# A minibinder and its interface with an HPt domain

The target was an HPt domain-containing protein from Candidatus Lambdaproteobacteria, and the binder was an 81-residue helical miniprotein.

Target sequence: MTVNKEEILSGIADAAERMGLETEDLISMIDEVLDDCINKVGRMREAAAAQDSAKLSAIGHDIKGSALNYGIVPPSAIAKDIEVRGIAAANRIDELDHLLKLIRGFGISE

Starting binder sequence: SEFLKEALKVLESNASDEEKVERLRKIKEKQKKNGPGNIYTRRVIFLIEIIEESEKSEDKSLLDFARRAAKLLIKKAEAAQ

In silico complex, binder last:
């Protein structure tokens, strides 16, 4: 899955409006949030290696919720799939990692 | 004013999430007795209410969001003086 920077920025603007914040304010937080989500993907890998489907699903829920609160929509869909299917969706962990790093590379908070 | 400084101190502290929420509630109640304040004060009060509700409902992602947004607004208000 590929995305462009403008699509991500549009989602962030929508999230800012929902919370009564300026888009600029949310933008300043995005890189840190993406770094946090990428770290959590590392914990997904650990849960998958341990065959711990409940923990994998919980991390998926966490990433999904975090991404949606900031309006980062495309990663949330993958995180939701992992939340719902647990170990059965473990093959999507690398896809989620790649997408988060792709968006991180946009340098949105710069 | 002292509201924003006190709230930021709590948000940046090493206290447990439960202790932070209790301290933020008290600071918010004190500020409400003084009136609603400017736009930054009102927005931070609403974010504190979201912090209280998200901790009660155990919504960790919303709690984290509201805490980060509150810190941002306080720092923005202090920079604007």
């Amino acid at each position: 899955m590929t995305v462009n920077k403008e699509e991500i920025l549009s989602g962030i603007a929508d999230a800012a409006e929902r919370m009564g914040l300026e888009t600029e304010d949310l933008i300043s937080m995005i890189d840190e949030v993406l770094d946090d989500c990428i770290n959590k993907v590392g914990r997904m890998r650990e849960a998958a290696a341990a065959q711990d489907s409940a923990k994998l699903s919980a991390i998926g829920h966490d990433i999904k919720g975090s991404a949606l609160n900031y309006g980062i929509v495309p990663p949330s869909a993958i995180a939701k799939d992992i939340e719902v299917r647990g170990i059965a969706a473990a093959n999507r962990i690398d896809e989620l990692d790649h997408l988060l790093k792709l968006i991180r590379g946009f340098g949105i908070s710069e | 004013s002292e509201f924003l400084k006190e709230a930021l101190k709590v948000l940046e502290s090493n206290a447990s999430d439960e202790e932070k929420v209790e301290r933020l509630r008290k600071i918010k109640e004190k500020q409400k007795k003084n009136g609603p304040g400017n736009i930054y004060t009102r927005r931070v009060i609403f974010l504190i209410e979201i912090i209280e509700e998200s901790e009660k409902s155990e919504d960790k992602s919303l709690l984290d969001f509201a805490r980060r947004a509150a810190k941002l607004l306080i720092k923005k208000a202090e920079a604007a003086q």

The site on the target combined nonpolar side chains (Met19, Leu21, Leu26, Met29) with acidic ones (Glu22, Asp25, Glu32, Asp36). Gly20 through Glu22 lay in a loop between helices, and a neighboring helical stretch supplied His61, Asp62, Gly65, Asn69 and Tyr70. The starting binder met this surface mainly with helix 4.

Every structure and binding outcome here came from prediction, and none was measured. Each variant was made by mutating the baseline, meaning the best binder so far, and was compared with it.

## The nonpolar patch and its rim

Mutating isoleucine 50 to valine left the binder about as sticky toward the target in the prediction. Ile50, on helix 3, only grazed the target's Met19, whereas Val50 rested against it, as did the binder's Phe46. Meanwhile, binder Arg68 lost its packing against target Glu32. These changes may have offset each other, and the mutation was not kept.

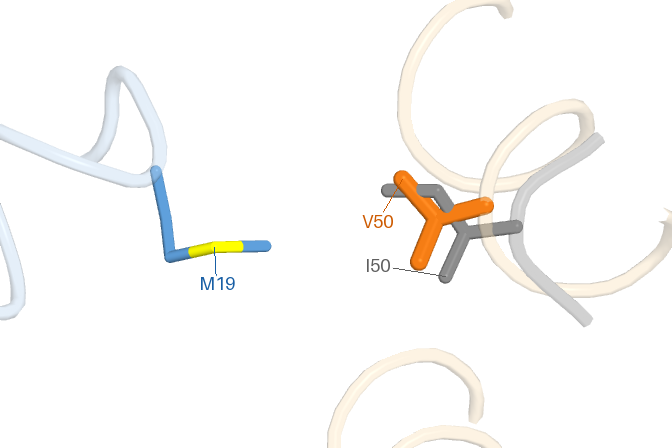
Isoleucine 50 to valine beside target Met19, with the old side chain in gray, the new one in orange and the target residue in blue. Here and below, any dashes link polar atoms that lie close in one sampled model; the description keeps to bonds found in a majority of the models.

After leucine 72 to phenylalanine, the predicted affinity was about the same. Leu72, on helix 4, lay against target Asp25 and Met29. The larger ring kept these neighbors and reached target Ser28, while binder Arg68 gained a hydrogen bond to target Tyr70. There was apparently room for extra bulk but little reward for it, and leucine stayed.

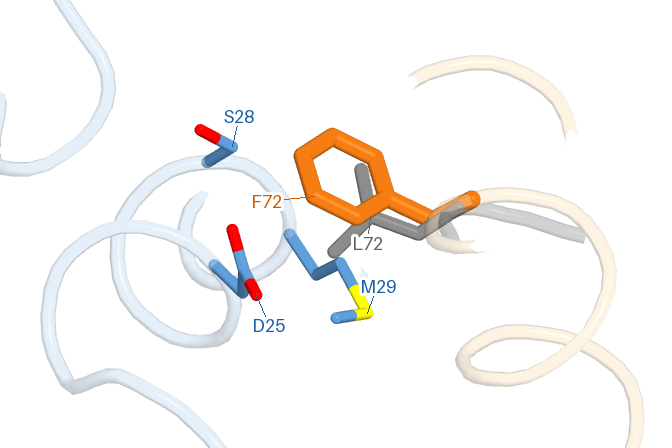
Leucine 72 to phenylalanine, with target Asp25, Ser28 and Met29.

Once leucine 62 to alanine and leucine 72 to alanine were made together, the modelled interaction was severely undermined. The binder could no longer be placed reliably on the target. Leu62, also on helix 4, had only brushed target Asn69, while Leu72 had covered target Asp25 and Met29. Alanine offers far less nonpolar surface, a plausible cause, but neither mutation could be blamed individually. Both were discarded.

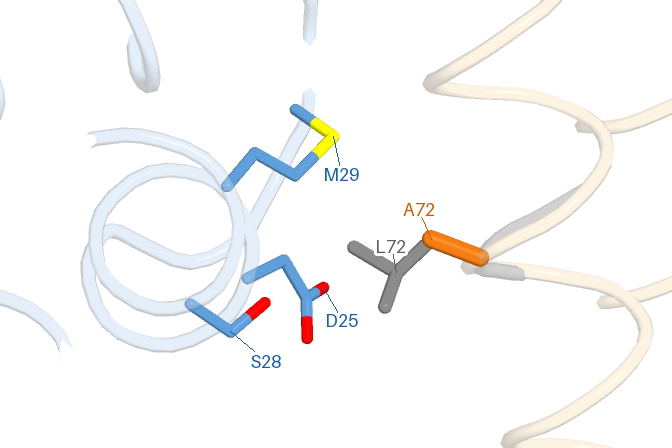
Leucine 72 to alanine, laid onto the baseline pose, with target Asp25, Ser28 and Met29.

Mutating leucine 62 to asparagine rendered the binder less sticky in the model. In place of leucine's faint contact with target Asn69, the amide hydrogen-bonded to the target's Lys40 and to the backbone of the target's Asp62. The pose shifted, bringing binder Arg43 against target Gly20, while binder Ser61 lost its packing on target Gly65 and its backbone hydrogen bond to Asn69. The new bonds may have come at the price of a better seating, and leucine was retained.

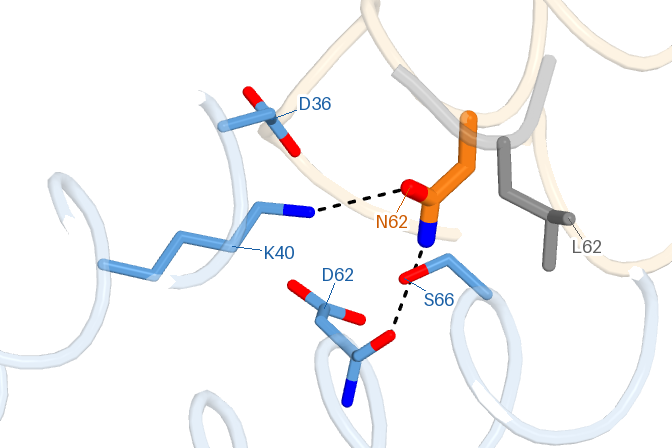
Leucine 62 to asparagine, with the old binder laid onto the new pose beside target Asp36, Lys40, Asp62 and Ser66.

## Binder helices 2 and 3

After asparagine 34 to lysine and phenylalanine 46 to histidine, the predicted affinity was higher. Position 34, on helix 2, had no persistent target contact before or after. On helix 3, His46 just reached target Met19, where Phe46 had made no lasting contact, and binder Arg68 lost its packing against target Glu32. These contacts did not explain the gain, and neither mutation was tested alone. The pair was carried forward as the new baseline.

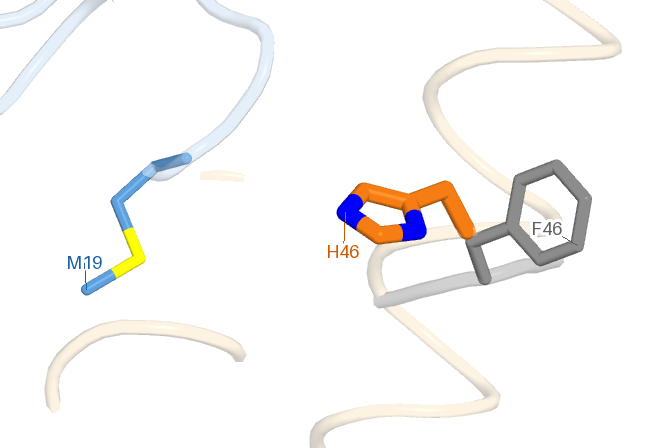
Phenylalanine 46 to histidine, with target Met19.

Once lysine 32 was changed to isoleucine, the computed interaction remained much as in the baseline. Neither side chain engaged the target from this helix 2 position. Binder Arg43 lost its hydrogen bond to the backbone of target Gly20, at no evident cost. The mutation was not adopted.

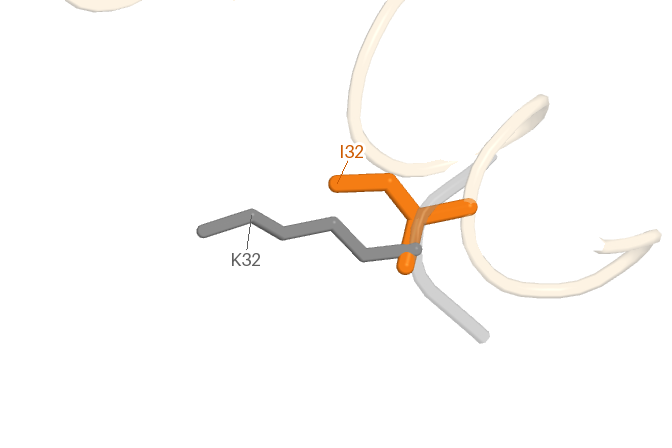
Lysine 32 to isoleucine, with no target residue near enough to draw.

## The target loop and its acidic neighbors

Mutating lysine 76 to arginine made the binder less sticky in the prediction. In the baseline, Lys76 on helix 4 formed salt bridges with target Glu22 and Asp25. Arg76 paired only with Asp25, and the hydrogen bond from binder Arg43 to target Gly20 disappeared. Since the charge was unchanged, lysine's compact amino group perhaps fitted between these acids better than arginine's broad guanidinium. Lysine stayed.

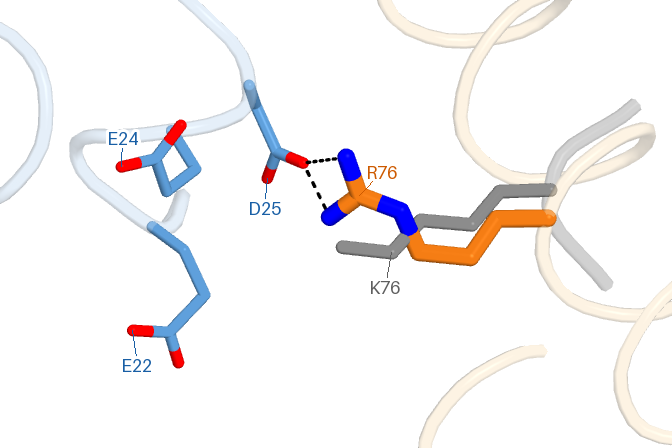
Lysine 76 to arginine, with target Glu22, Glu24 and Asp25.

After arginine 43 to isoleucine, the expected affinity was far lower. From helix 3, Arg43 had gripped the target's loop, donating a hydrogen bond to the Gly20 backbone, lying along Glu22 and forming a salt bridge with it. With isoleucine, no dependable binding arrangement emerged, probably because a short hydrocarbon side chain supplied neither charge nor hydrogen-bond donors. The variant was dropped.

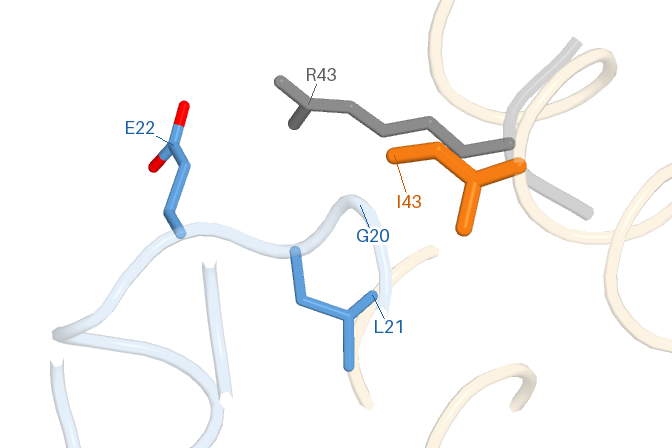
Arginine 43 to isoleucine, laid onto the baseline pose, with target Gly20, Leu21 and Glu22.

Once arginine 43 was changed to valine, the modelled interaction was likewise badly undermined, and the binder's placement was again uncertain. Valine is smaller than isoleucine and equally unable to bond to target Gly20 or Glu22. Together, these variants suggested that the loop called for a long, positively charged partner, and Arg43 remained.

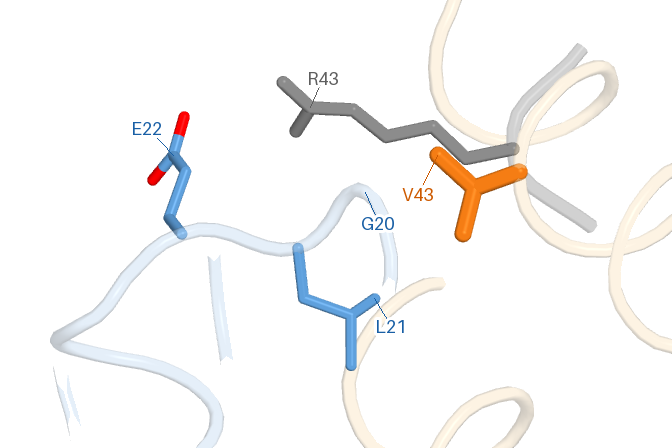
Arginine 43 to valine, laid onto the baseline pose, with target Gly20, Leu21 and Glu22.

Combining leucine 72 to arginine with lysine 76 to arginine rendered the binder less sticky in the model. Arg72 kept leucine's contact with target Met29, gave up that with Asp25, and added a hydrogen bond to the target's Ser28 backbone and a salt bridge to its Glu32. Arg76 paired with target Glu24 and Asp25 instead of Glu22 and Asp25, and binder Leu73 came away from target Leu21. Arg76 had already been unfavorable alone, so the effect of Arg72 was unclear, although its new bonds did not rescue the variant. Neither mutation was kept.

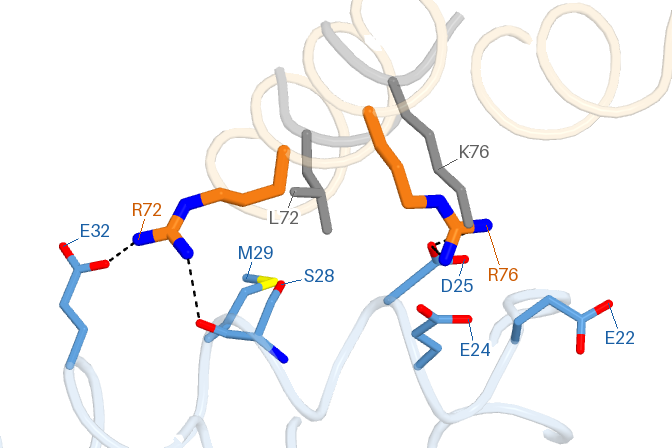
Leucine 72 to arginine and lysine 76 to arginine, with target Glu22, Glu24, Asp25, Ser28, Met29 and Glu32.

## Along binder helix 4

After alanine 66 to leucine, the predicted affinity was much higher, and this variant became the baseline. Neither residue at this helix 4 position made a lasting contact with the target. The gains appeared on helix 3, where binder Arg43 settled against target Leu21, and binder Leu47 and Ile50 against target Met19. Binder Leu72, however, lost contact with target Met29. One reading was that leucine filled space within the binder and adjusted how helix 3 met the target, improving the interface indirectly.

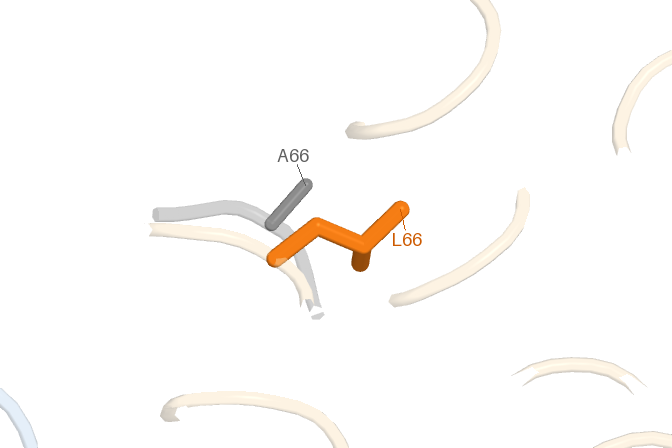
Alanine 66 to leucine, with no target residue near enough to draw.

Once leucine 62 was changed to tyrosine, the computed interaction was weakened. Leu62 had skimmed target Met19 and Asn69, and the aromatic ring pressed more fully against Met19. Nearby, though, binder Ser57 lost its backbone hydrogen bond to target His61, and binder Lys60 lost its salt bridge to target Asp62. The bulkier side chain may have nudged this end of helix 4 out of place, and it was not adopted.

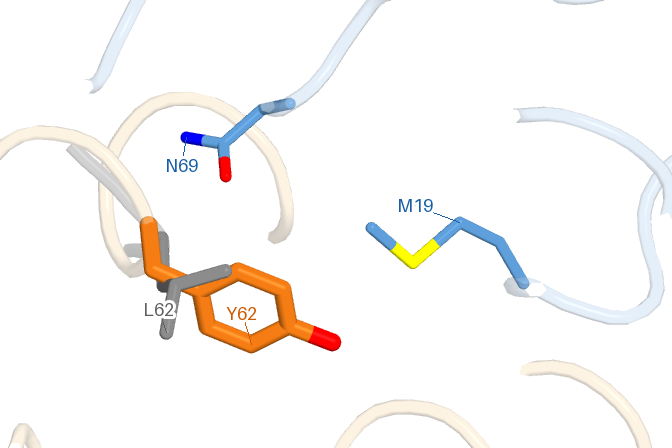
Leucine 62 to tyrosine, with target Met19 and Asn69.

Mutating lysine 60 to glycine left the binder's predicted stickiness about unchanged. The salt bridge to target Asp62 vanished, and glycine put no stable contact in its place. That ion pair apparently contributed little, as is common when water competes for the charges. The baseline kept Lys60.

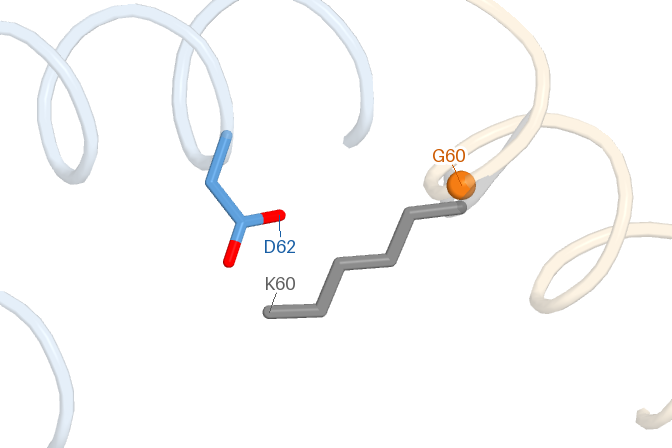
Lysine 60 to glycine, with target Asp62.

## Around target Met19 and Leu21

After isoleucine 50 to valine and alanine 69 to tryptophan, the predicted affinity was far lower. Ala69, on helix 4, had lightly touched target Leu21 and Met29, whereas tryptophan spread across these and target Asp25 and Leu26. Binder Arg43 gained packing against target Glu22, and binder His46 hydrogen-bonded to the backbone of target Met19. Yet Val50 hardly reached Met19, and binder Leu47 lost its contact there.

The large indole may have wedged the surfaces apart. Val50 had been neutral alone, which pointed toward tryptophan, but that was on an earlier baseline, so the blame remained uncertain. Both mutations were dropped.

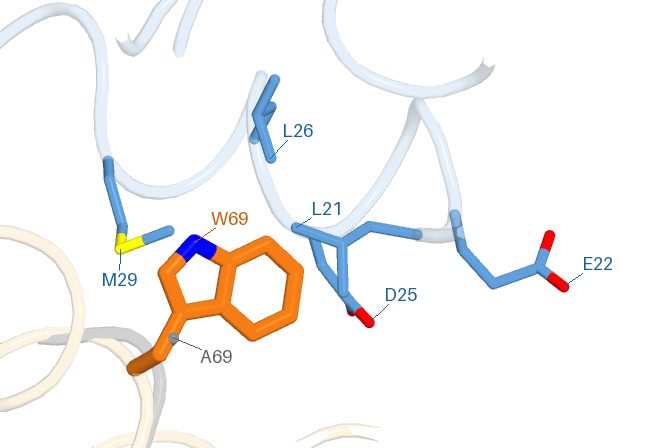
Alanine 69 to tryptophan, with target Leu21, Glu22, Asp25, Leu26 and Met29.

Once arginine 43 to glutamate and isoleucine 50 to arginine were made, the modelled interaction was greatly undermined. Glu43 lost arginine's packing against target Leu21 and its salt bridge to target Glu22, while Arg50 traded packing on target Met19 for a hydrogen bond to its backbone. Binder Leu47 also left Met19 and Leu21, and binder Ser57 lost its bond to target His61. Repulsion from the acidic loop and a charge in the nonpolar patch could each have contributed. The baseline stood.

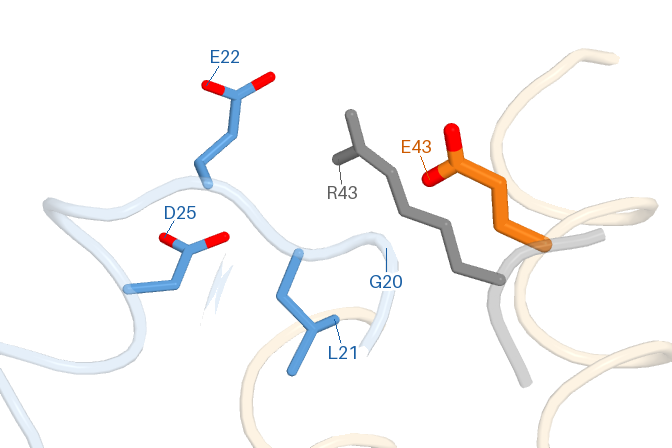
Arginine 43 to glutamate, with target Gly20, Leu21, Glu22 and Asp25.

## Polar residues on the target helices

Mutating leucine 62 to aspartate rendered the binder less sticky in the prediction. Where leucine had grazed target Met19 and Asn69, aspartate hydrogen-bonded to Asn69, but binder Ser61 lost a hydrogen bond to that same residue. Leucine was kept. Asparagine, tyrosine and aspartate had each disturbed neighboring contacts, so leucine's value perhaps lay in supporting the local shape and seating of helix 4.

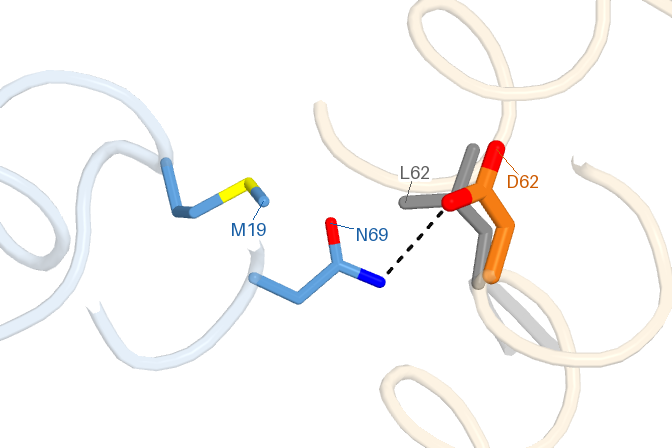
Leucine 62 to aspartate, with target Met19 and Asn69.

After glutamate 58 to aspartate and arginine 68 to phenylalanine, both on helix 4, the computed affinity was lower. Arg68 had stretched across target Met29, Glu32 and Val33 and formed salt bridges with Glu32 and Asp36, whereas phenylalanine only leaned on Glu32. Asp58 kept a faint contact with target His61 but no longer reached Gly65, and binder Lys60 lost its pairing with target Asp62. Removing a positive charge opposite the acids was a plausible cause, though the mutations were not tested separately. Neither was kept.

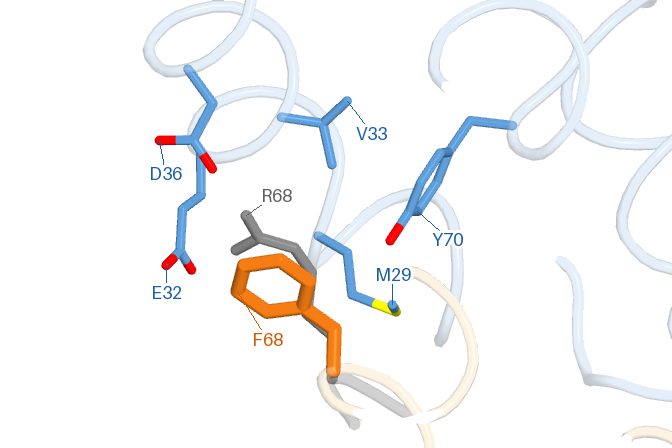
Arginine 68 to phenylalanine, with target Met29, Glu32, Val33, Asp36 and Tyr70.

## The interface as a whole

The best design carried asparagine 34 to lysine, phenylalanine 46 to histidine and alanine 66 to leucine. Its predicted binding was far better than that of the starting binder, and its interface was modelled with confidence.

Final binder sequence: SEFLKEALKVLESNASDEEKVERLRKIKEKQKKKGPGNIYTRRVIHLIEIIEESEKSEDKSLLDFLRRAAKLLIKKAEAAQ

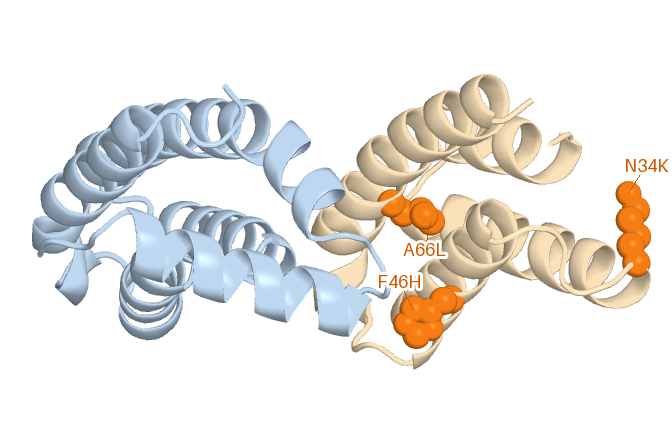
The final complex, with the target in pale blue, the binder in pale orange and the side chains that differ from the start as orange spheres.

The predictions favored a nonpolar center bordered by positive charge. In the center, binder Phe65 lay against target Met19, Leu21, Leu26, Asn69 and Tyr70, with the aliphatic Leu47 and Ile50 of the binder also covering Met19. Around it, the binder's Arg43 paired with target Glu22, its Arg68 with target Glu32 and Asp36, and its Lys76 with target Asp25. The binder's small, polar Ser61 sat against target Gly65 and hydrogen-bonded to Asn69.

The models also preferred leucine at binder positions 62 and 66, and Lys34 with His46 as a pair, despite little or no direct target contact. Position 72 accepted leucine or phenylalanine, and the Lys60 salt bridge appeared dispensable.

The predictions argued against nonpolar replacements for Arg43, arginine at 76, and polar or aromatic residues at 62. With less certainty, because the mutations came in pairs, they also disfavored glutamate at 43, arginine at 50, loss of charge at 68, great bulk at 69 and alanine at 72. Above all, they favored keeping binder Arg43 at the target's loop and nonpolar side chains seated around the target's Met19 and Leu21.